Side-chain changes in a minibinder against a virulence factor domain-containing protein

The target was a virulence factor domain-containing protein from the Terrabacteria group.

Target sequence: MASYQVMYWKHIPSQVKAWDGEAEAKRMLPDYFQAAIDAYAMKDGSTDMDAYLEGWRWGPVEERAGGPQEVVGSLVEELTAANPRSRLLDPKPE

Starting minibinder sequence: HETISEKQYLLAKELIKKTKSPTIRKKLKKLVAFYEKHIGMDEGVLSAIIGKFLFEILVEMAQ

In silico complex, binder last:
């Protein structure tokens, strides 16, 4: 059983971390997630320091069966499947 | 060895002590607070964010 959090810029995930009493793991999502953050910040006018920094948030702490490495791997797979490149880089509304 | 983001953080803290501009000090304090709140963030992303705004602040200080 490990605790985990997903880091977001506004609605877009960027990385995951998981930990238990003995170990910690972190993993970046695929590069197109950062590309999507950059594109939305430019489009949204959130490029000044205050607006941009305020967008970064850790999501809630949750728990999942498995060790930290297994949990970050499964999280990356799930978030990638839920957010294919075309969905994030598509100009469609949420 | 110190990370890039840690070096940037320490520089920002030193500049807070030295600057006479309330506006510059406020910007630097926000950058310091961001670092402290997001230490768990990937180093590559963190250093890119801190570096961008720290560079902009340094340019402003030189004017």
């Amino acid at each position: 059983m490990a605790s985990y959090q997903v880091m977001y810029w506004k609605h877009i995930p960027s990385q995951v971390k998981a930990w238990d009493g003995e170990a910690e793991a972190k993993r970046m999502l695929p590069d197109y997630f950062q590309a999507a953050i950059d594109a939305y910040a430019m489009k949204d006018g959130s490029t000044d320091m205050d607006a941009y920094l305020e967008g970064w948030r850790w999501g809630p702490v949750e728990e999942r069966a498995g060790g930290p490495q297994e949990v970050v791997g499964s999280l990356v797979e799930e978030l990638t499947a839920a957010n294919p490149r075309s969905r994030l880089l598509d100009p469609k509304p949420e | 060895h110190e990370t890039i983001s840690e070096k940037q953080y320490l520089l920002a803290k030193e500049l807070i002590k030295k600057t006479k501009s309330p506006t510059i000090r406020k910007k630097l304090k926000k950058l310091v607070a961001f670092y402290e709140k997001h230490i768990g963030m990937d180093e590559g992303v963190l250093s890119a964010i801190i570096g961008k705004f720290l560079f902009e602040i340094l340019v402003e200080m030189a004017q």

All structures and binding effects described here were computed rather than measured.

The starting sequence served as the first baseline. The mutation M41E changed the binder's loop residue Met41, which rested against the target's Met7 and Trp56. It was predicted to be very harmful. The binder could no longer be placed reliably, probably because a charged carboxylate is costly to bury against nonpolar side chains.

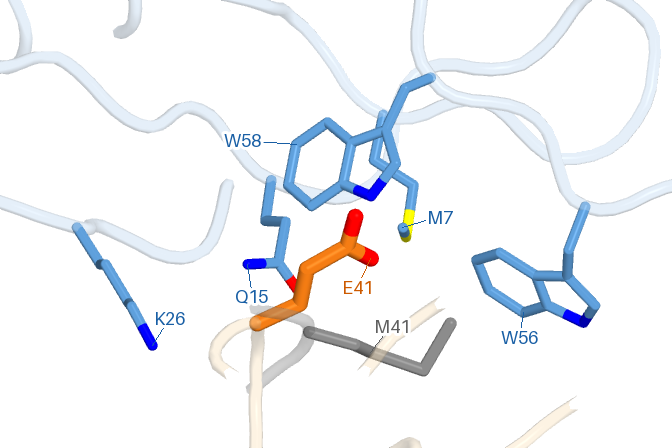
M41E laid onto the earlier design's pose, with the old side chain gray, the new one orange and target residues Met7, Gln15, Lys26, Trp56 and Trp58 blue. Dashes in these pictures mark polar contacts in a single prediction; the text goes by what most predictions agree on, which may be fewer bonds.

In the binder's third helix, I57M replaced an isoleucine that only grazed the target's Met49. The swap was predicted to be harmless but no better, so the baseline stood. Methionine made the same glancing contact, suggesting that this position contributed little with either side chain.

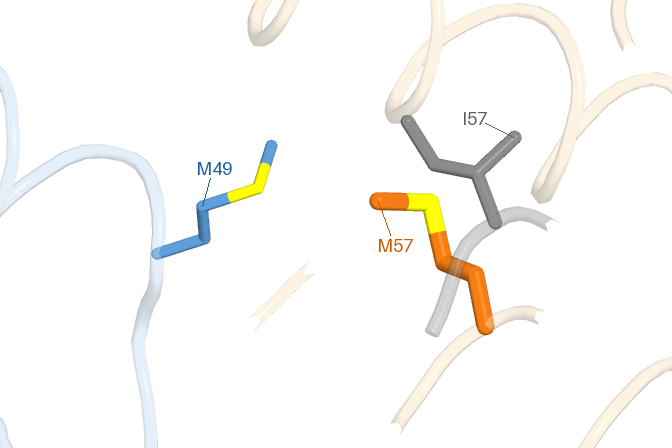
I57M beside the target's Met49.

L31Y altered a leucine in the binder's second helix that lightly brushed the target's Met49 and Leu53. The prediction was that it would be very harmful. No dependable binding arrangement emerged. Although the leucine had made little contact, there may have been no room for a bulky aromatic ring in its place.

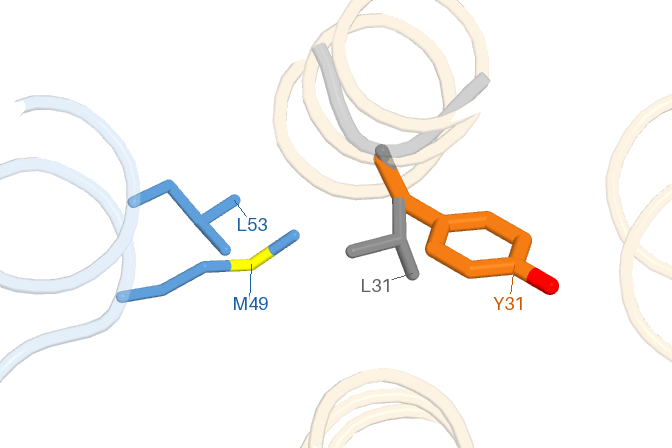
L31Y with target residues Met49 and Leu53.

Further along that helix, K37S shortened a lysine that had no lasting contact with the target. This was predicted to be helpful, and the design became the baseline. Serine made no lasting contact either, but the binder's Leu31 now settled against the target's Met49. The benefit may have been indirect, as the contacts at position 37 did not explain it.

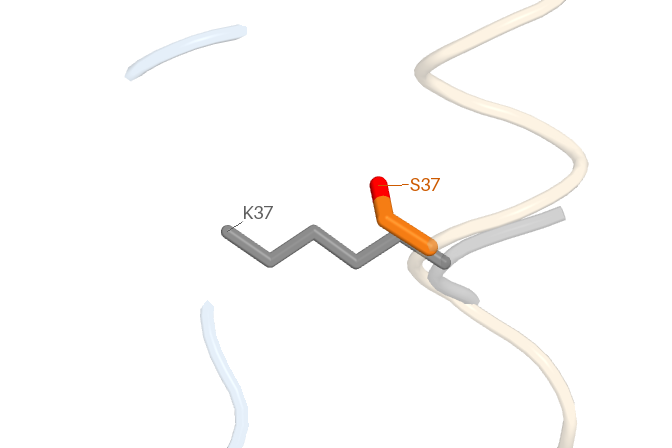
K37S, with no target residue close enough to be drawn.

F34I changed the second-helix phenylalanine that lay against the target's Leu53 and Trp56. It was predicted to be very harmful, leaving the binder's position uncertain. Isoleucine is also hydrophobic, but its shorter, branched shape probably could not cover the surface that the flat ring had covered.

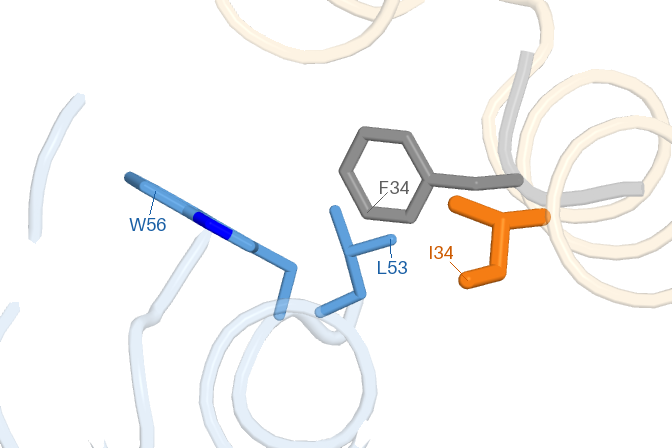
F34I with target residues Leu53 and Trp56.

In the binder's loop, G40D replaced a glycine whose backbone formed a hydrogen bond with the target's Gln15. The mutation came out as harmless in the prediction, with no gain, and was not kept. Asp40 formed a salt bridge with the target's Lys17, bonded through its backbone to Lys26 and touched Trp58. However, the Gln15 bond disappeared, as did a bond from the binder's His38 to the target's Trp56 backbone, so gains and losses may have cancelled.

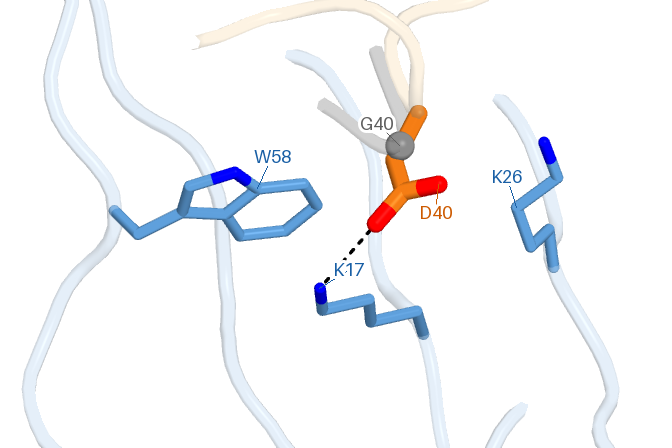
G40D among target residues Lys17, Lys26 and Trp58.

M41V put valine in place of the loop methionine that contacted the target's Met7 and Trp56. The predicted effect was very harmful, and the complex could not be modelled with confidence. Being nonpolar was apparently not enough here, since valine lacks the reach and flexibility of methionine.

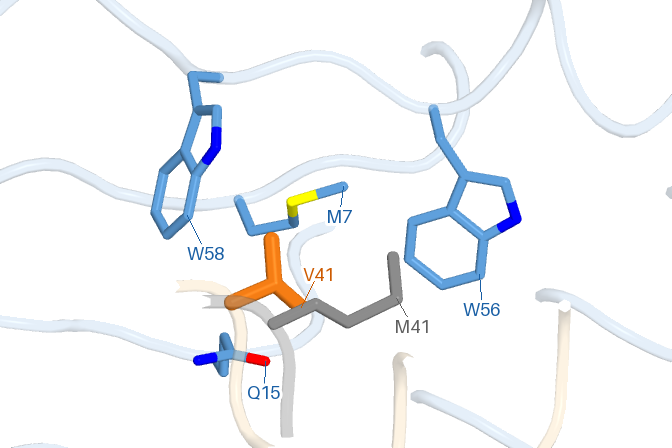
M41V with target residues Met7, Gln15, Trp56 and Trp58.

The binder's Phe53, in the third helix, sat against the target's Met49, Tyr52 and Leu53. Changing it with F53S was predicted to be very harmful. The design had no reliable placement, most likely because a small polar serine left this hydrophobic patch uncovered.

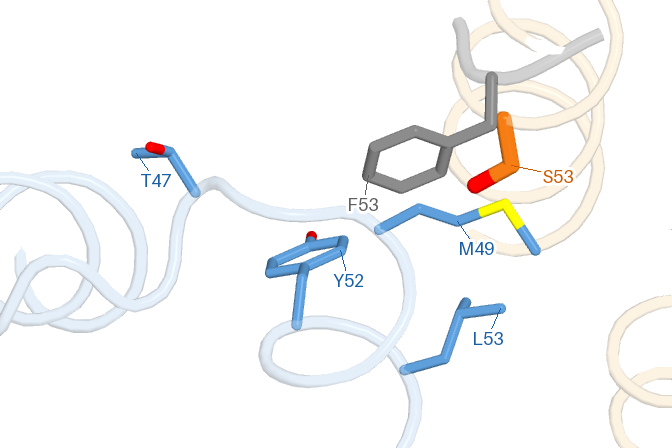
F53S with target residues Thr47, Met49, Tyr52 and Leu53.

The next design combined L31V and V45I. The binder's Leu31 touched the target's Met49, while its third-helix Val45 touched the target's Met28 and Trp56. Together the mutations were predicted to be very harmful. Both new residues kept the same partners, so the contacts did not explain the loss, and neither mutation could be blamed alone.

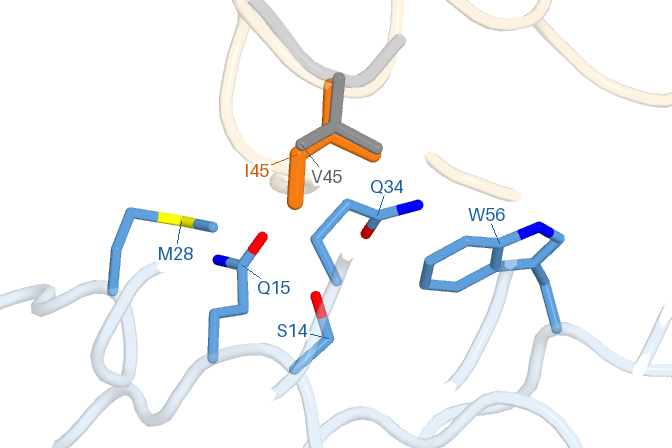
V45I with target residues Ser14, Gln15, Met28, Gln34 and Trp56.

F34W enlarged the binder's ring that faced the target's Leu53 and Trp56. It was predicted to be harmful, though less so than isoleucine had been. Tryptophan kept both contacts and added a hydrogen bond to the Leu53 backbone. The site seemed to favor an aromatic ring of phenylalanine's size, and the extra bond may not have offset a poorer fit.

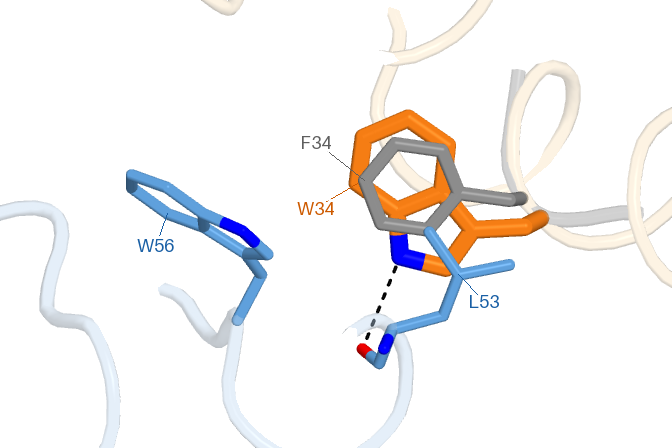
F34W against the target's Leu53 and Trp56.

G40T and F53L came together, changing the binder's glycine that bonded to the target's Gln15 and its phenylalanine that covered the target's Met49, Tyr52 and Leu53. The pair was predicted to be very harmful and gave no trustworthy complex. Threonine may have strained the loop, or leucine may have covered the patch poorly, but the effects could not be separated.

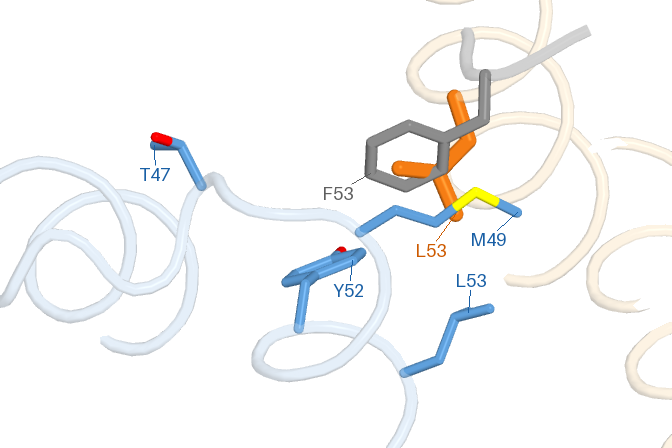
F53L with target residues Thr47, Met49, Tyr52 and Leu53.

H38F replaced a binder loop histidine that leaned on the target's Trp56 and hydrogen-bonded to its backbone. The change was predicted to be helpful and joined K37S in the baseline. Phe38 gave up the hydrogen bond but spread across the target's Met7, Trp56, Arg57 and Trp58. Broader nonpolar contact with these strand residues probably outweighed both that bond and the lost packing between the binder's Leu31 and the target's Met49.

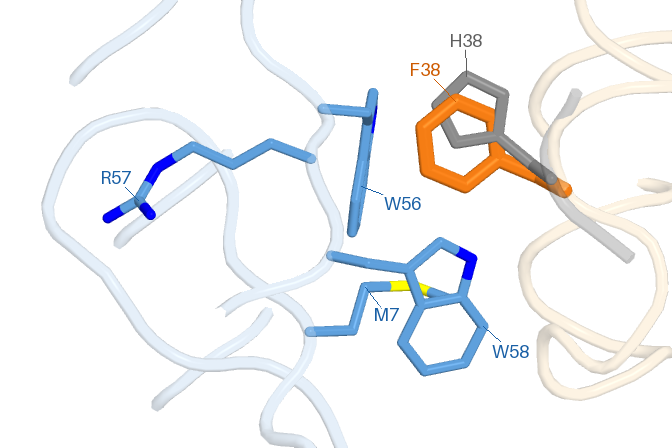
H38F with target residues Met7, Trp56, Arg57 and Trp58.

F53Y added a hydroxyl to the binder's ring over the target's Met49, Tyr52 and Leu53. It was predicted to be harmless, with no advantage, and phenylalanine stayed. Tyrosine preserved the packing and hydrogen-bonded to the backbone of the target's Thr47. The ring seemed to be what mattered, perhaps because the new bond merely replaced one with water.

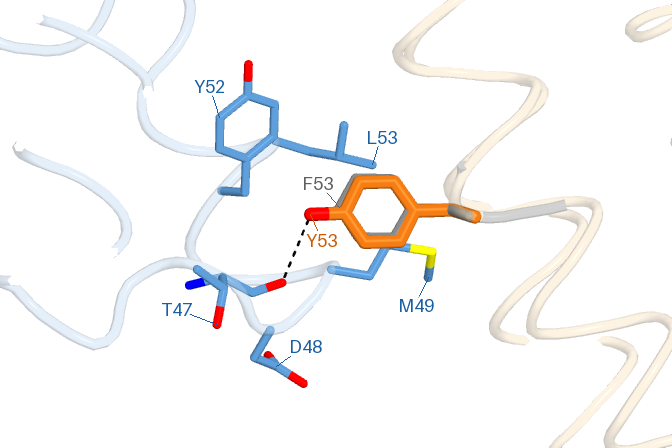
F53Y with target residues Thr47, Asp48, Met49, Tyr52 and Leu53.

M41A trimmed the binder's methionine next to the target's Met7 and Trp56 to a methyl group. A very harmful effect was predicted. Ala41 touched the target's Met7 and Trp58 and made a backbone hydrogen bond to Lys26, but no longer reached Trp56. The binder's Val45 also lost Trp56, and its Gly40 lost the bond to the target's Gln15, suggesting that methionine had helped seat its neighbors.

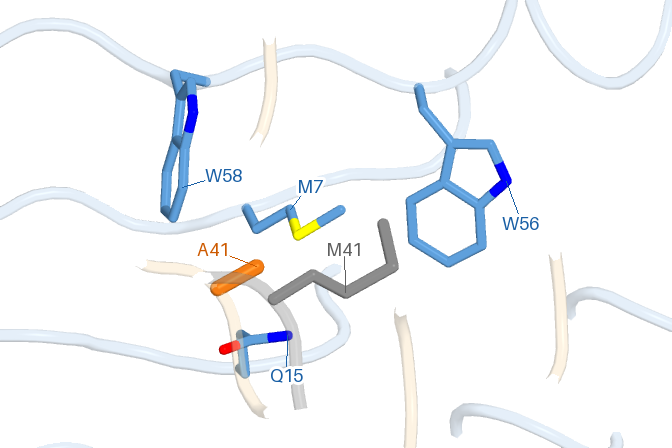
M41A with target residues Met7, Gln15, Trp56 and Trp58.

F34I was then made on the baseline carrying Phe38, removing the binder's ring beside the target's Leu53 and Trp56. It was again predicted to be very harmful, with no convincing bound arrangement. The new aromatic residue in the loop evidently could not make up for losing the one in the helix.

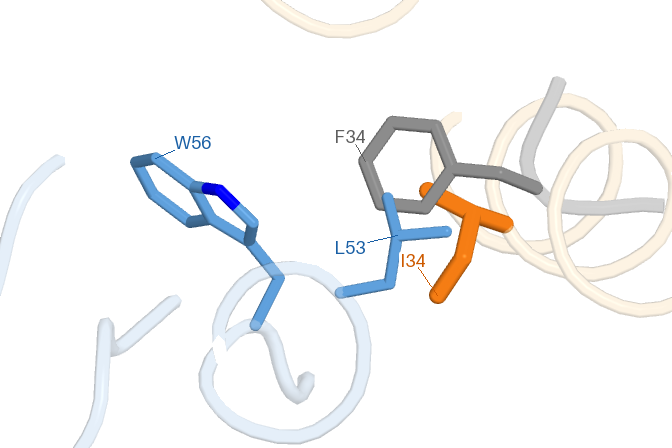
F34I beside the target's Leu53 and Trp56.

D42N removed the charge from a binder loop aspartate that touched the target's Met28 and bonded through its backbone to the target's Gln15. The prediction rated it harmless, and the baseline was unchanged. Asparagine kept both interactions, which suggested that neither needed a negative charge.

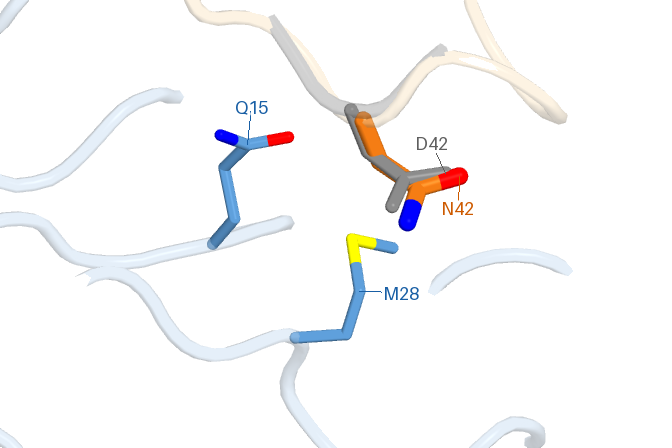
D42N with target residues Gln15 and Met28.

Another design paired E2P with G40D. The binder's Glu2, in a loop at the start of the chain, had no persistent target contact, while its Gly40 now made backbone hydrogen bonds to the target's Gln15 and Lys26. The combination was predicted to be helpful, and both mutations entered the baseline. Pro2 did not engage the target. Asp40 kept both backbone bonds and added a salt bridge to the target's Lys17. Gaining the bridge without losing the Gln15 bond may explain the difference from the earlier G40D design, but E2P was never tried alone, so the credit could not be assigned.

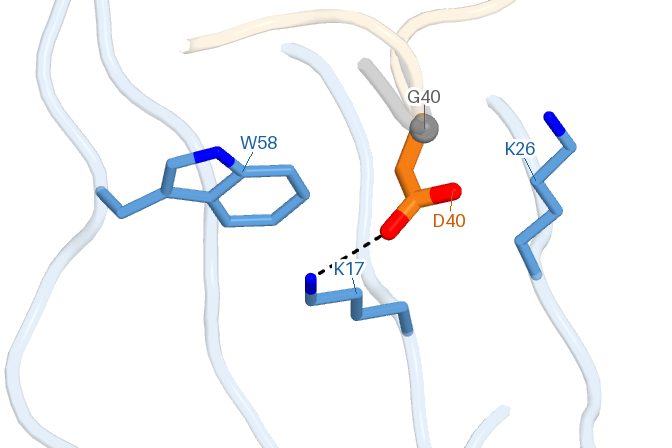
G40D with target residues Lys17, Lys26 and Trp58.

M41Q swapped the binder's methionine against the target's Met7 and Trp56 for a polar side chain of similar length. This was predicted to be very harmful. Gln41 held on to Met7 but lost Trp56, and a new salt bridge from the binder's Asp40 to the target's Lys26 did not compensate. Taken with the other variants, this suggested that position 41 needed both length and nonpolar character.

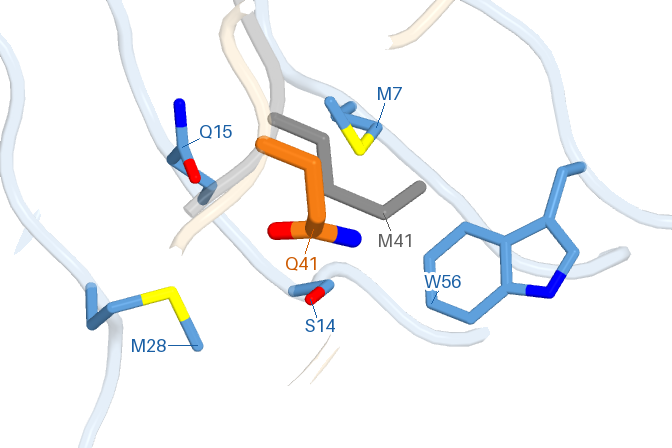
M41Q with target residues Met7, Ser14, Gln15, Met28 and Trp56.

F38Y and V45Y introduced a pair of tyrosines. The binder's Phe38 lay across the target's Met7, Trp56, Arg57 and Trp58, and its Val45 met the target's Met28 and Trp56. The combined change was predicted to be harmful. Tyr38 kept its packing and added hydrogen bonds to the backbones of the target's Trp56 and Arg57, while Tyr45 kept Met28 but traded Trp56 for the target's Gln34. Tyrosine may have been too large for position 45, though neither mutation was tested separately.

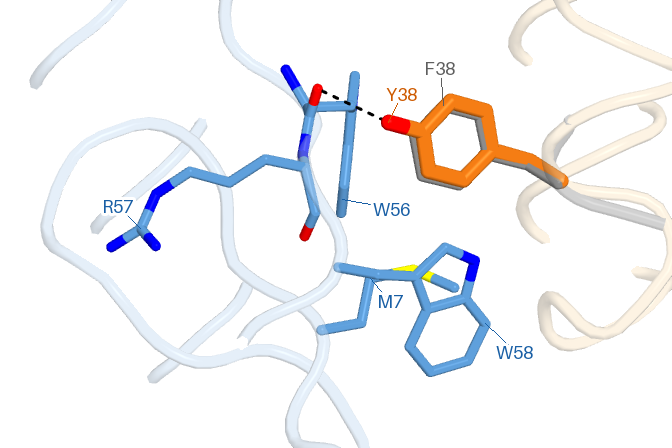
F38Y with target residues Met7, Trp56, Arg57 and Trp58.

The best design overall carried E2P, K37S, H38F and G40D. It was predicted to be far better than the starting binder, and its interface was modelled with confidence.

Final sequence: HPTISEKQYLLAKELIKKTKSPTIRKKLKKLVAFYESFIDMDEGVLSAIIGKFLFEILVEMAQ

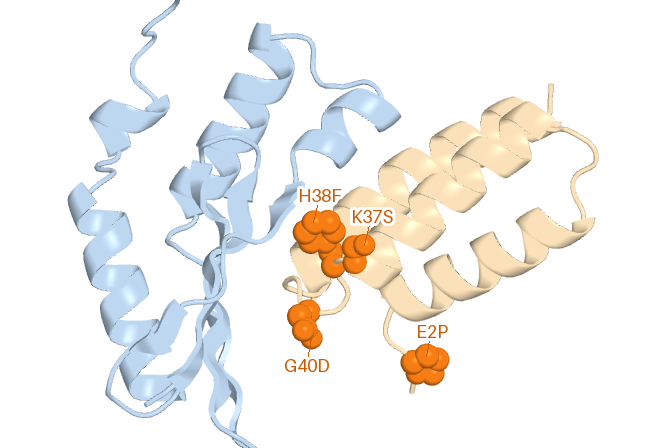
The whole final complex, with the target pale blue, the binder pale orange and the side chains that differ from the start as orange spheres.

The predictions favored a binder that covered two neighboring hydrophobic surfaces. On the target's strands, the binder's Phe38, Met41 and Val45 gathered around the target's Trp56 and extended to its Met7 and Met28. On the target's helix, the binder's Phe53 covered Met49, Tyr52 and Leu53. The binder's Phe34 and Ile49 bridged the two surfaces, although Ile49 was never varied. The preferred side chains were a long, flexible, nonpolar methionine at 41, phenylalanine at 34 and 38, and either phenylalanine or tyrosine at 53. Valine remained the choice at 45, where alternatives appeared only in paired mutations.

Around that core, the favored design had complementary charges, with the binder's Asp40 facing the target's Lys17 and the binder's Lys30 facing the target's Asp50 and Glu54. Backbone hydrogen bonds from the binder's Ser37, Asp40 and Asp42 tied it to the target's strands. Position 42 also accepted asparagine, and position 57 accepted methionine.

The predictions argued against short or polar residues at 41, isoleucine or tryptophan at 34, serine at 53 and a bulky tyrosine at 31. They favored preserving well-fitted nonpolar contact, especially around the target's Trp56, over adding hydrogen bonds or salt bridges at its expense.